Redesigning an antibody against the phage Mu tail tube protein

The target is the tail tube protein of Escherichia phage Mu: AGNQRQGVAFIRVNGMELESMEGASFTPSGITREEVTGSRVYGWKGKPRAAKVECKIPGGGPIGLDEIIDWENITVEFQADTGETWMLANAWQADEPKNDGGEISLVLMAKQSKRIA

The starting antibody Fv is: VH: QVQLQQSGPRLVRPSQTLSLTCAISGDSVDNLKVSWSWIRQSPSRGLEWLGRTYYKSEWENDYAVSVKSRITVNPDTSRNQFTLQLNSVTPEDTALYYCARDSSRPALRYFAYWGQGTLVTVSS VL: QSALTQPASVSGSPGQSITISCTGTSSDIGGYNSITWYQQHPDKAPKVLLYYVNRRASGVSSRFSGSKSGNTASLTISGLQAEDQADYHCSSEASGGTYVFGGGTKLTVL

This is the structural model for those sequences.
Amino acid sequence: AGNQRQGVAFIRVNGMELESMEGASFTPSGITREEVTGSRVYGWKGKPRAAKVECKIPGGGPIGLDEIIDWENITVEFQADTGETWMLANAWQADEPKNDGGEISLVLMAKQSKRIA
Amino acid sequence: QVQLQQSGPRLVRPSQTLSLTCAISGDSVDNLKVSWSWIRQSPSRGLEWLGRTYYKSEWENDYAVSVKSRITVNPDTSRNQFTLQLNSVTPEDTALYYCARDSSRPALRYFAYWGQGTLVTVSS
Amino acid sequence: QSALTQPASVSGSPGQSITISCTGTSSDIGGYNSITWYQQHPDKAPKVLLYYVNRRASGVSSRFSGSKSGNTASLTISGLQAEDQADYHCSSEASGGTYVFGGGTKLTVL
Repeated sequence: AGNQRQGVAFIRVNGMELESMEGASFTPSGITREEVTGSRVYGWKGKPRAAKVECKIPGGGPIGLDEIIDWENITVEFQADTGETWMLANAWQADEPKNDGGEISLVLMAKQSKRIA
Repeated sequence: QVQLQQSGPRLVRPSQTLSLTCAISGDSVDNLKVSWSWIRQSPSRGLEWLGRTYYKSEWENDYAVSVKSRITVNPDTSRNQFTLQLNSVTPEDTALYYCARDSSRPALRYFAYWGQGTLVTVSS
Repeated sequence: QSALTQPASVSGSPGQSITISCTGTSSDIGGYNSITWYQQHPDKAPKVLLYYVNRRASGVSSRFSGSKSGNTASLTISGLQAEDQADYHCSSEASGGTYVFGGGTKLTVL
């Protein structure tokens, strides 16, 4: 019996696959361009953007809140449903993780992301 | 206390399947917090991780690229053990084979528990 | 075959410090902090010394220390003793949910 992997992202933390629920998202690191304005639009300026993976995992599964709050310097692999794979090295758990209605929301961030496949 | 006891044939002919078993005491093969691996050691390659099985929402496997086309690692919850099957062996598969357990916790990903080792010779 | 690169052998005299290197790529040592050092005496299974780069396993002497820079991890043994004579192996998580090991280093205490 296989998972329905078509249309869902595949996430690993330090090599172990998360039991990720649908709706995971990935924002690569980079530069966000913003307008430079005054009396007119003059162009753009760059604002650095950290890499971010957002997902939900089951609250009663193998990974608990007590483990997640201590996550630092972990390595996240995100495999997009389009097939490319990204690595977030030295990632940290961001925001306040909550077990809300049997789900734990995760925000994992890193200074940089790198496509590795 | 966790103990891993290996069993299986020590001589296998080329082109046949190498099969080894690792019986677990002091833990359960379906423990959600760990994974179960096979690792081999030879003079030419040193230690070489071959693959693992673990339970998440169903049984999952990860295999080393070098053996992915030939390897299967299977859990057996009824006997509390897991097995290695390596197909189409050649003399280069001659090695000391270990089973081992590691933790699924990110900071504790290392092999603290090892079986006793089984030296398998592949020759005709 | 992609293994982490370790020197085949190192030697030292009692009381000295020695360092064993372990070099990989950005897909293993460079990308992961799940880096472990094992000590192996003859006819024994490997025993964990350090994990997660520089954390000592229970009961391991503070003479053993670890570090990482770029794609290279290092094990340093200070105050070398005769019982330190053994094989030393490094390992790392690698991309795609895999592990890689180094080829091993034989330490001789003269």

All structures and effects on binding here are computed by a model rather than measured.

How is predicted binding affected by H:S104N? (H: and L: mark the antibody's heavy and light chains, each numbered sequentially; target residues have no prefix.) This CDR-H3 serine only grazes M16. The prediction is essentially unaffected. Asparagine rests against M16, but H:R105 loses its salt bridge to E67, so gains and losses may cancel. The starting antibody remains the working design.

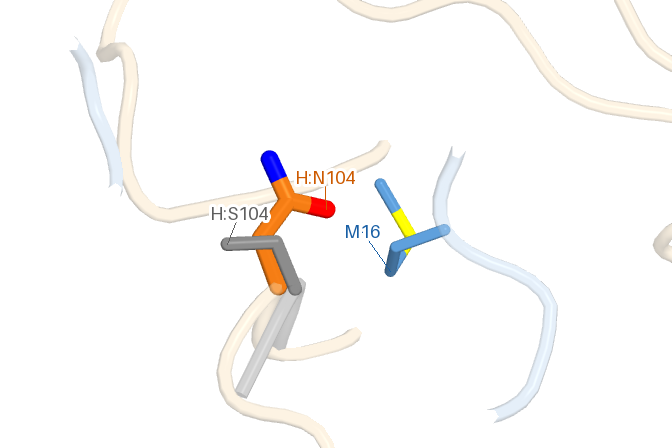
H:S104N beside M16, with the old side chain gray, the new one orange and target residues blue. Each close-up shows one of several predicted models, with close polar atoms joined by dashes; the text follows the consensus of the predictions, so the two can differ.

Is the interaction likely to be reinforced by H:L32P, H:P106K, L:N33S and L:S95R together? H:L32 touches P62, H:P106 contacts V13, N14 and W71, L:N33 hydrogen-bonds to N73 and N90, and L:S95 brushes E77, M87 and I116. No, it is likely to be badly undermined. The model cannot place the antibody reliably, and no single substitution can be blamed.

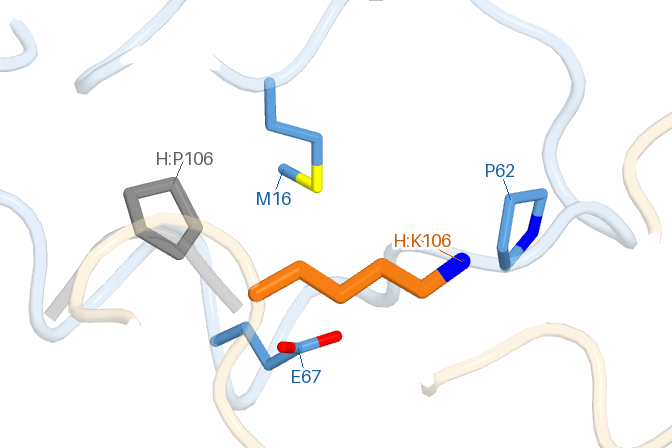
H:P106K with M16, P62 and E67, the old binder overlaid on the new pose.

If H:P106A were the only change, would predicted binding stay the same? This CDR-H3 proline lies against V13, N14 and W71, and its backbone hydrogen-bonds to N14. No, it is predicted to increase, and H:P106A enters the working design. Alanine sits against E67, while neighbouring H:A107 takes over the N14 bond and W71 contact. Removing the rigid ring may let the loop settle better, despite H:K33 losing its hold on P62 and H:D62 its salt bridge to R12.

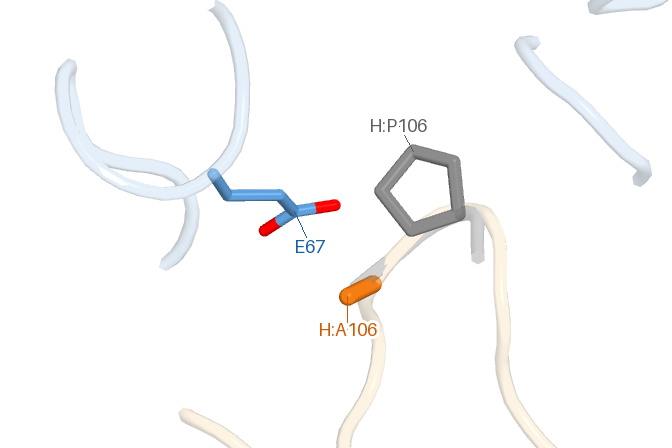
H:P106A with E67, the old binder overlaid on the new pose.

How does H:K56L compare with the working design? This CDR-H2 lysine forms a salt bridge with E17 and leans on E19. The variant probably underperforms by a wide margin, and has no dependable docking position. Leucine presumably suits these two glutamates poorly, offering neither charge nor side-chain hydrogen bonds.

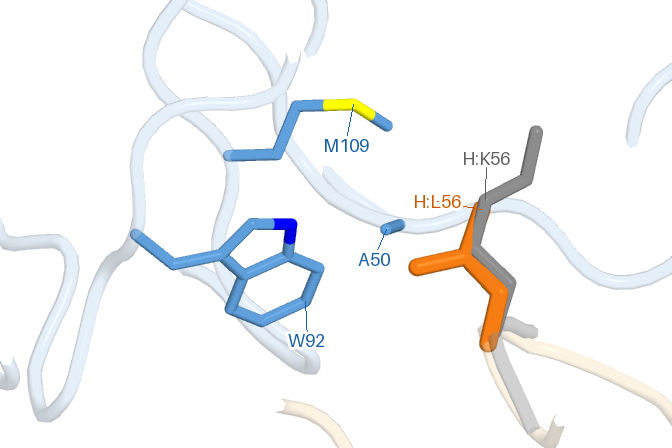
H:K56L with A50, W92 and M109, the old binder overlaid on the new pose.

Would H:S57D, at a serine whose backbone hydrogen-bonds to E19, be worth keeping? No, predicted binding declines steeply, and the arrangement of the complex becomes uncertain. A likely cause is repulsion between the new aspartate and the acidic loop carrying E17 and E19.

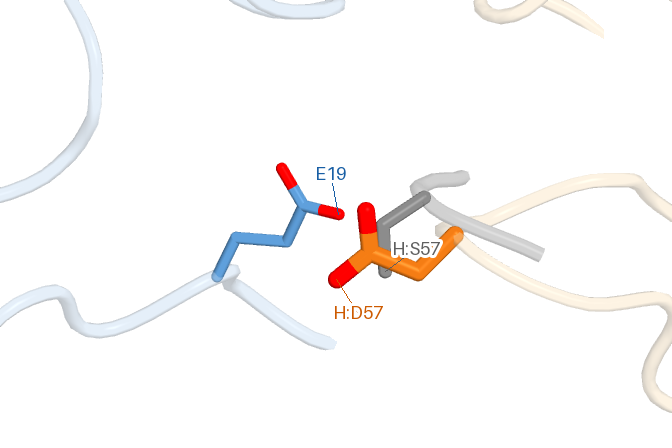
H:S57D with E19.

Where does a variant with H:K33Y, H:K56L, H:A106K and L:E93Y stand? H:K33 skims P62, H:K56 engages E17 and E19, H:A106 touches E67, and L:E93 meets N14. It is predicted to fall far behind the working design, with no trustworthy contacts to inspect. H:K56L is damaging alone and could account for this, so the other three remain unjudged.

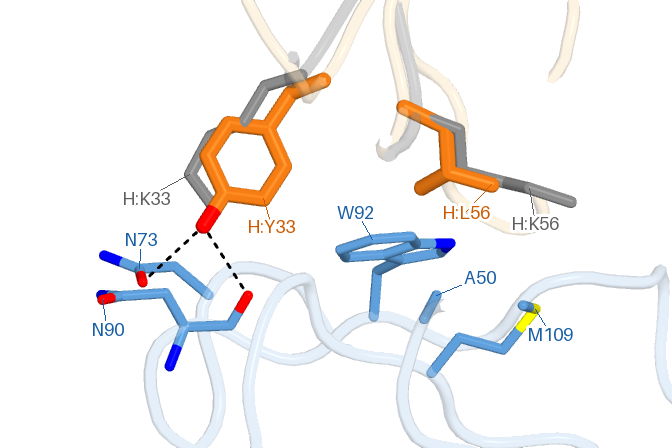
H:K56L and H:K33Y with A50, N73, N90, W92 and M109, the old binder overlaid on the new pose.

What happens to the favourability of binding when H:K56T replaces the lysine facing E17 and E19? It is predicted to go down sharply, and the model settles on no clear pose. Since small, polar threonine fares poorly just as leucine does, the position probably needs length, positive charge or both.

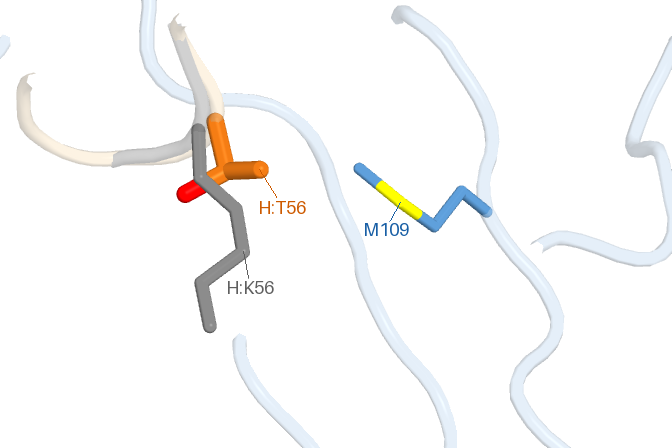
H:K56T with M109, the old binder overlaid on the new pose.

Are H:L32P, H:K56L, H:S57D and H:R109Q likely to reinforce the interaction? H:L32 touches P62, H:K56 and H:S57 hold the acidic loop, and H:R109 bonds to the N14 backbone while lying against M16. No, they probably undermine it severely, leaving the docking unresolved. H:K56L and H:S57D each do great harm alone, so this round says little about their companions.

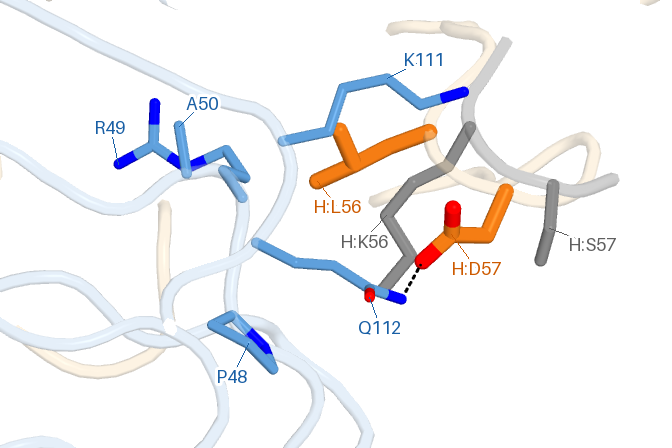
H:K56L and H:S57D with P48, R49, A50, K111 and Q112, the old binder overlaid on the new pose.

Would predicted binding remain the same with H:Y54M, H:R109Y, L:G31K and L:S34Q? H:Y54 and H:R109 contact M16, H:R109 and L:S34 hydrogen-bond to N14, and the L:G31 backbone bonds to T75. No, it is expected to decrease greatly. Crowding around N14 is conceivable, but without a reliable pose the cause stays open.

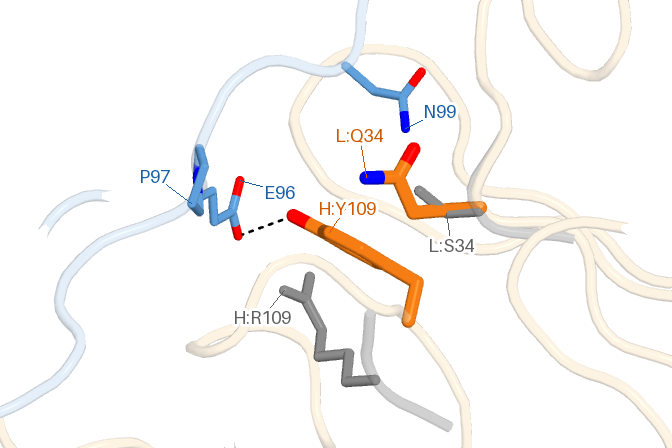
H:R109Y and L:S34Q with E96, P97 and N99, the old binder overlaid on the new pose.

How does the antibody fare with H:S57N, H:E60D, H:A107Q and L:N33H? H:S57 bonds to E19, H:E60 has no consistent partner, H:A107 contacts N14 and W71, and L:N33 bonds to N73 and N90. It probably performs far below the working design. Its placement is too uncertain to show which substitution is responsible.

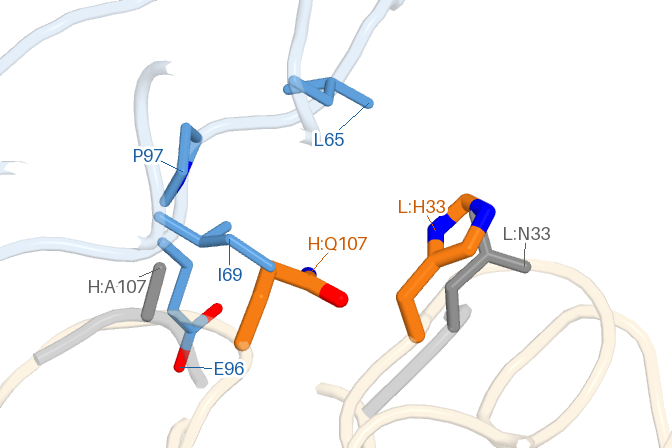
H:A107Q and L:N33H with L65, I69, E96 and P97, the old binder overlaid on the new pose.

Is L:S34Q worth adopting alone, in place of the CDR-L1 serine that hydrogen-bonds to N14? No, predicted binding declines. Glutamine presses against N14 and bonds to its backbone, but L:Y32 loses its contact with N14, H:R109 its contact with M16, and H:K56 its salt bridge to E17. Although a few other contacts form, the longer side chain seems to nudge the interface out of its better fit.

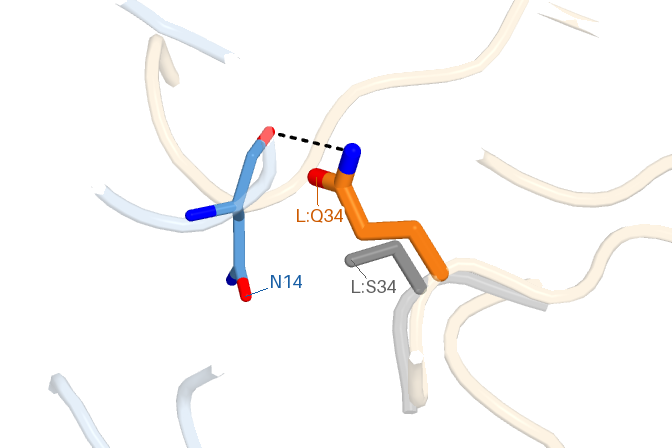
L:S34Q with N14.

Where does H:A107T stand relative to the working design? This alanine nestles against N14 and W71, with a backbone hydrogen bond to N14. The variant comes out ahead in predicted binding and is carried forward. Threonine makes only glancing contact with N14, D70, W71 and E72, which does not explain the gain. The benefit may be indirect, as the H:A106 backbone now bonds to E67, and L:S26 to K114.

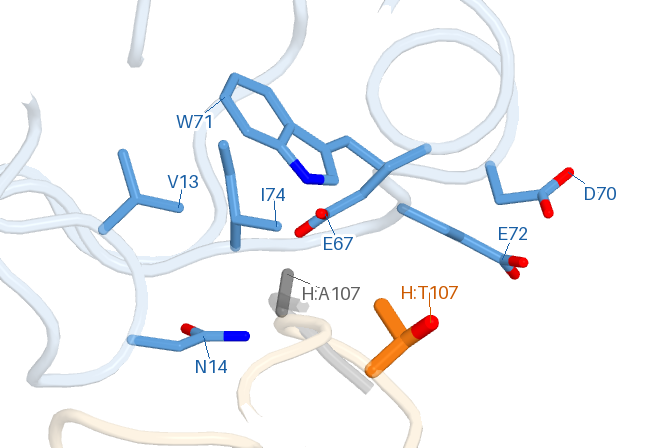
H:A107T with V13, N14, E67, D70, W71, E72 and I74.

How do H:K56R, H:E60K, H:S104N and H:R109Q together affect the favourability of binding? At this stage H:K56 lies against E19 and P62, H:E60 sits near the like-charged E17, H:S104 grazes M16 and E67, and H:R109 contacts N14 and M16. It is predicted to go up, and all four join the working design. H:R56 spans E17, E19 and P62 and bonds to the E17 backbone, while H:K60 forms a salt bridge with E17. H:N104 now rests on M16, and H:Q109 retains the bond to the N14 backbone. Turning repulsion into attraction at E17 is a plausible explanation, but the round isolates no substitution.

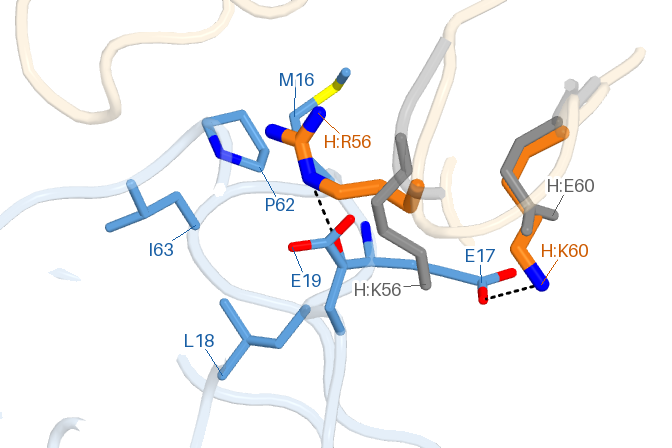
H:K56R and H:E60K with M16, E17, L18, E19, P62 and I63.

Is L:Y32K likely to strengthen the interaction? This CDR-L1 tyrosine covers N14, T75 and M87 and hydrogen-bonds to E77. No, it is predicted to weaken it greatly, and no convincing pose emerges. Lysine could in principle pair with E77, but presumably cannot replace the ring's broad packing surface.

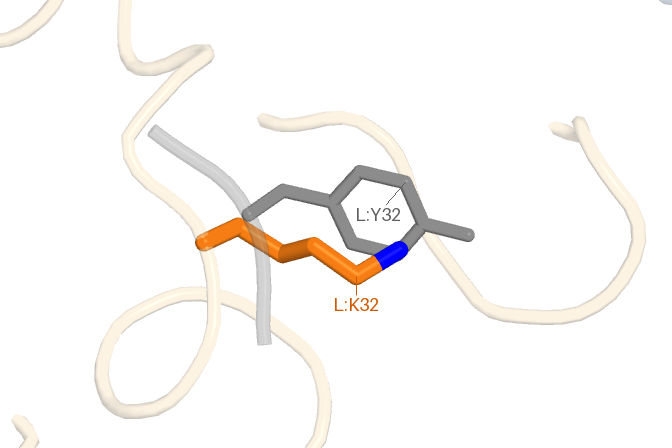
L:Y32K, the old binder overlaid on the new pose.

The best design overall, predicted to bind far better than the start, carries H:K56R, H:E60K, H:S104N, H:P106A, H:A107T and H:R109Q: VH: QVQLQQSGPRLVRPSQTLSLTCAISGDSVDNLKVSWSWIRQSPSRGLEWLGRTYYRSEWKNDYAVSVKSRITVNPDTSRNQFTLQLNSVTPEDTALYYCARDSNRATLQYFAYWGQGTLVTVSS VL: QSALTQPASVSGSPGQSITISCTGTSSDIGGYNSITWYQQHPDKAPKVLLYYVNRRASGVSSRFSGSKSGNTASLTISGLQAEDQADYHCSSEASGGTYVFGGGTKLTVL

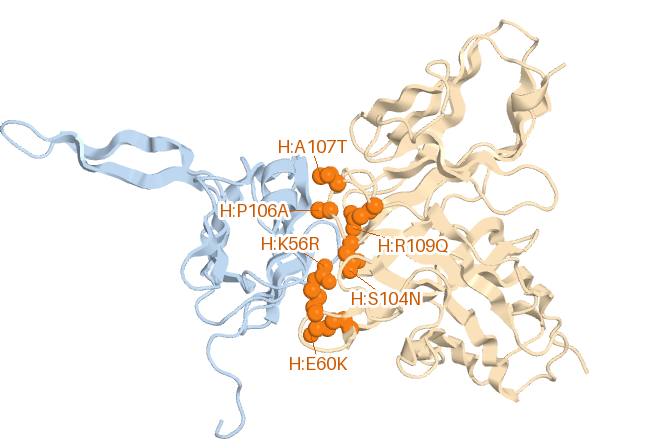
The final complex, with the target pale blue, the binder pale orange and side chains that differ from the start as orange spheres.

Against this target, the predictions favor a positively charged CDR-H2 facing E17 and E19: lysine or arginine at H:56, serine at H:57, and possibly lysine at H:60, which is tested only in combination. In CDR-H3 they favor alanine at H:106 and threonine at H:107, near N14, E67 and W71. In the light chain they favor tyrosine at L:32, across N14, T75 and M87, and a small serine at L:34. H:Y54 on M16 and L:N33 at N73 and N90 also support the modelled interface, though neither is varied alone. The predictions argue against leucine or threonine at H:56, negative charge at H:57, a longer side chain at L:34, and trading the L:32 ring for a charge.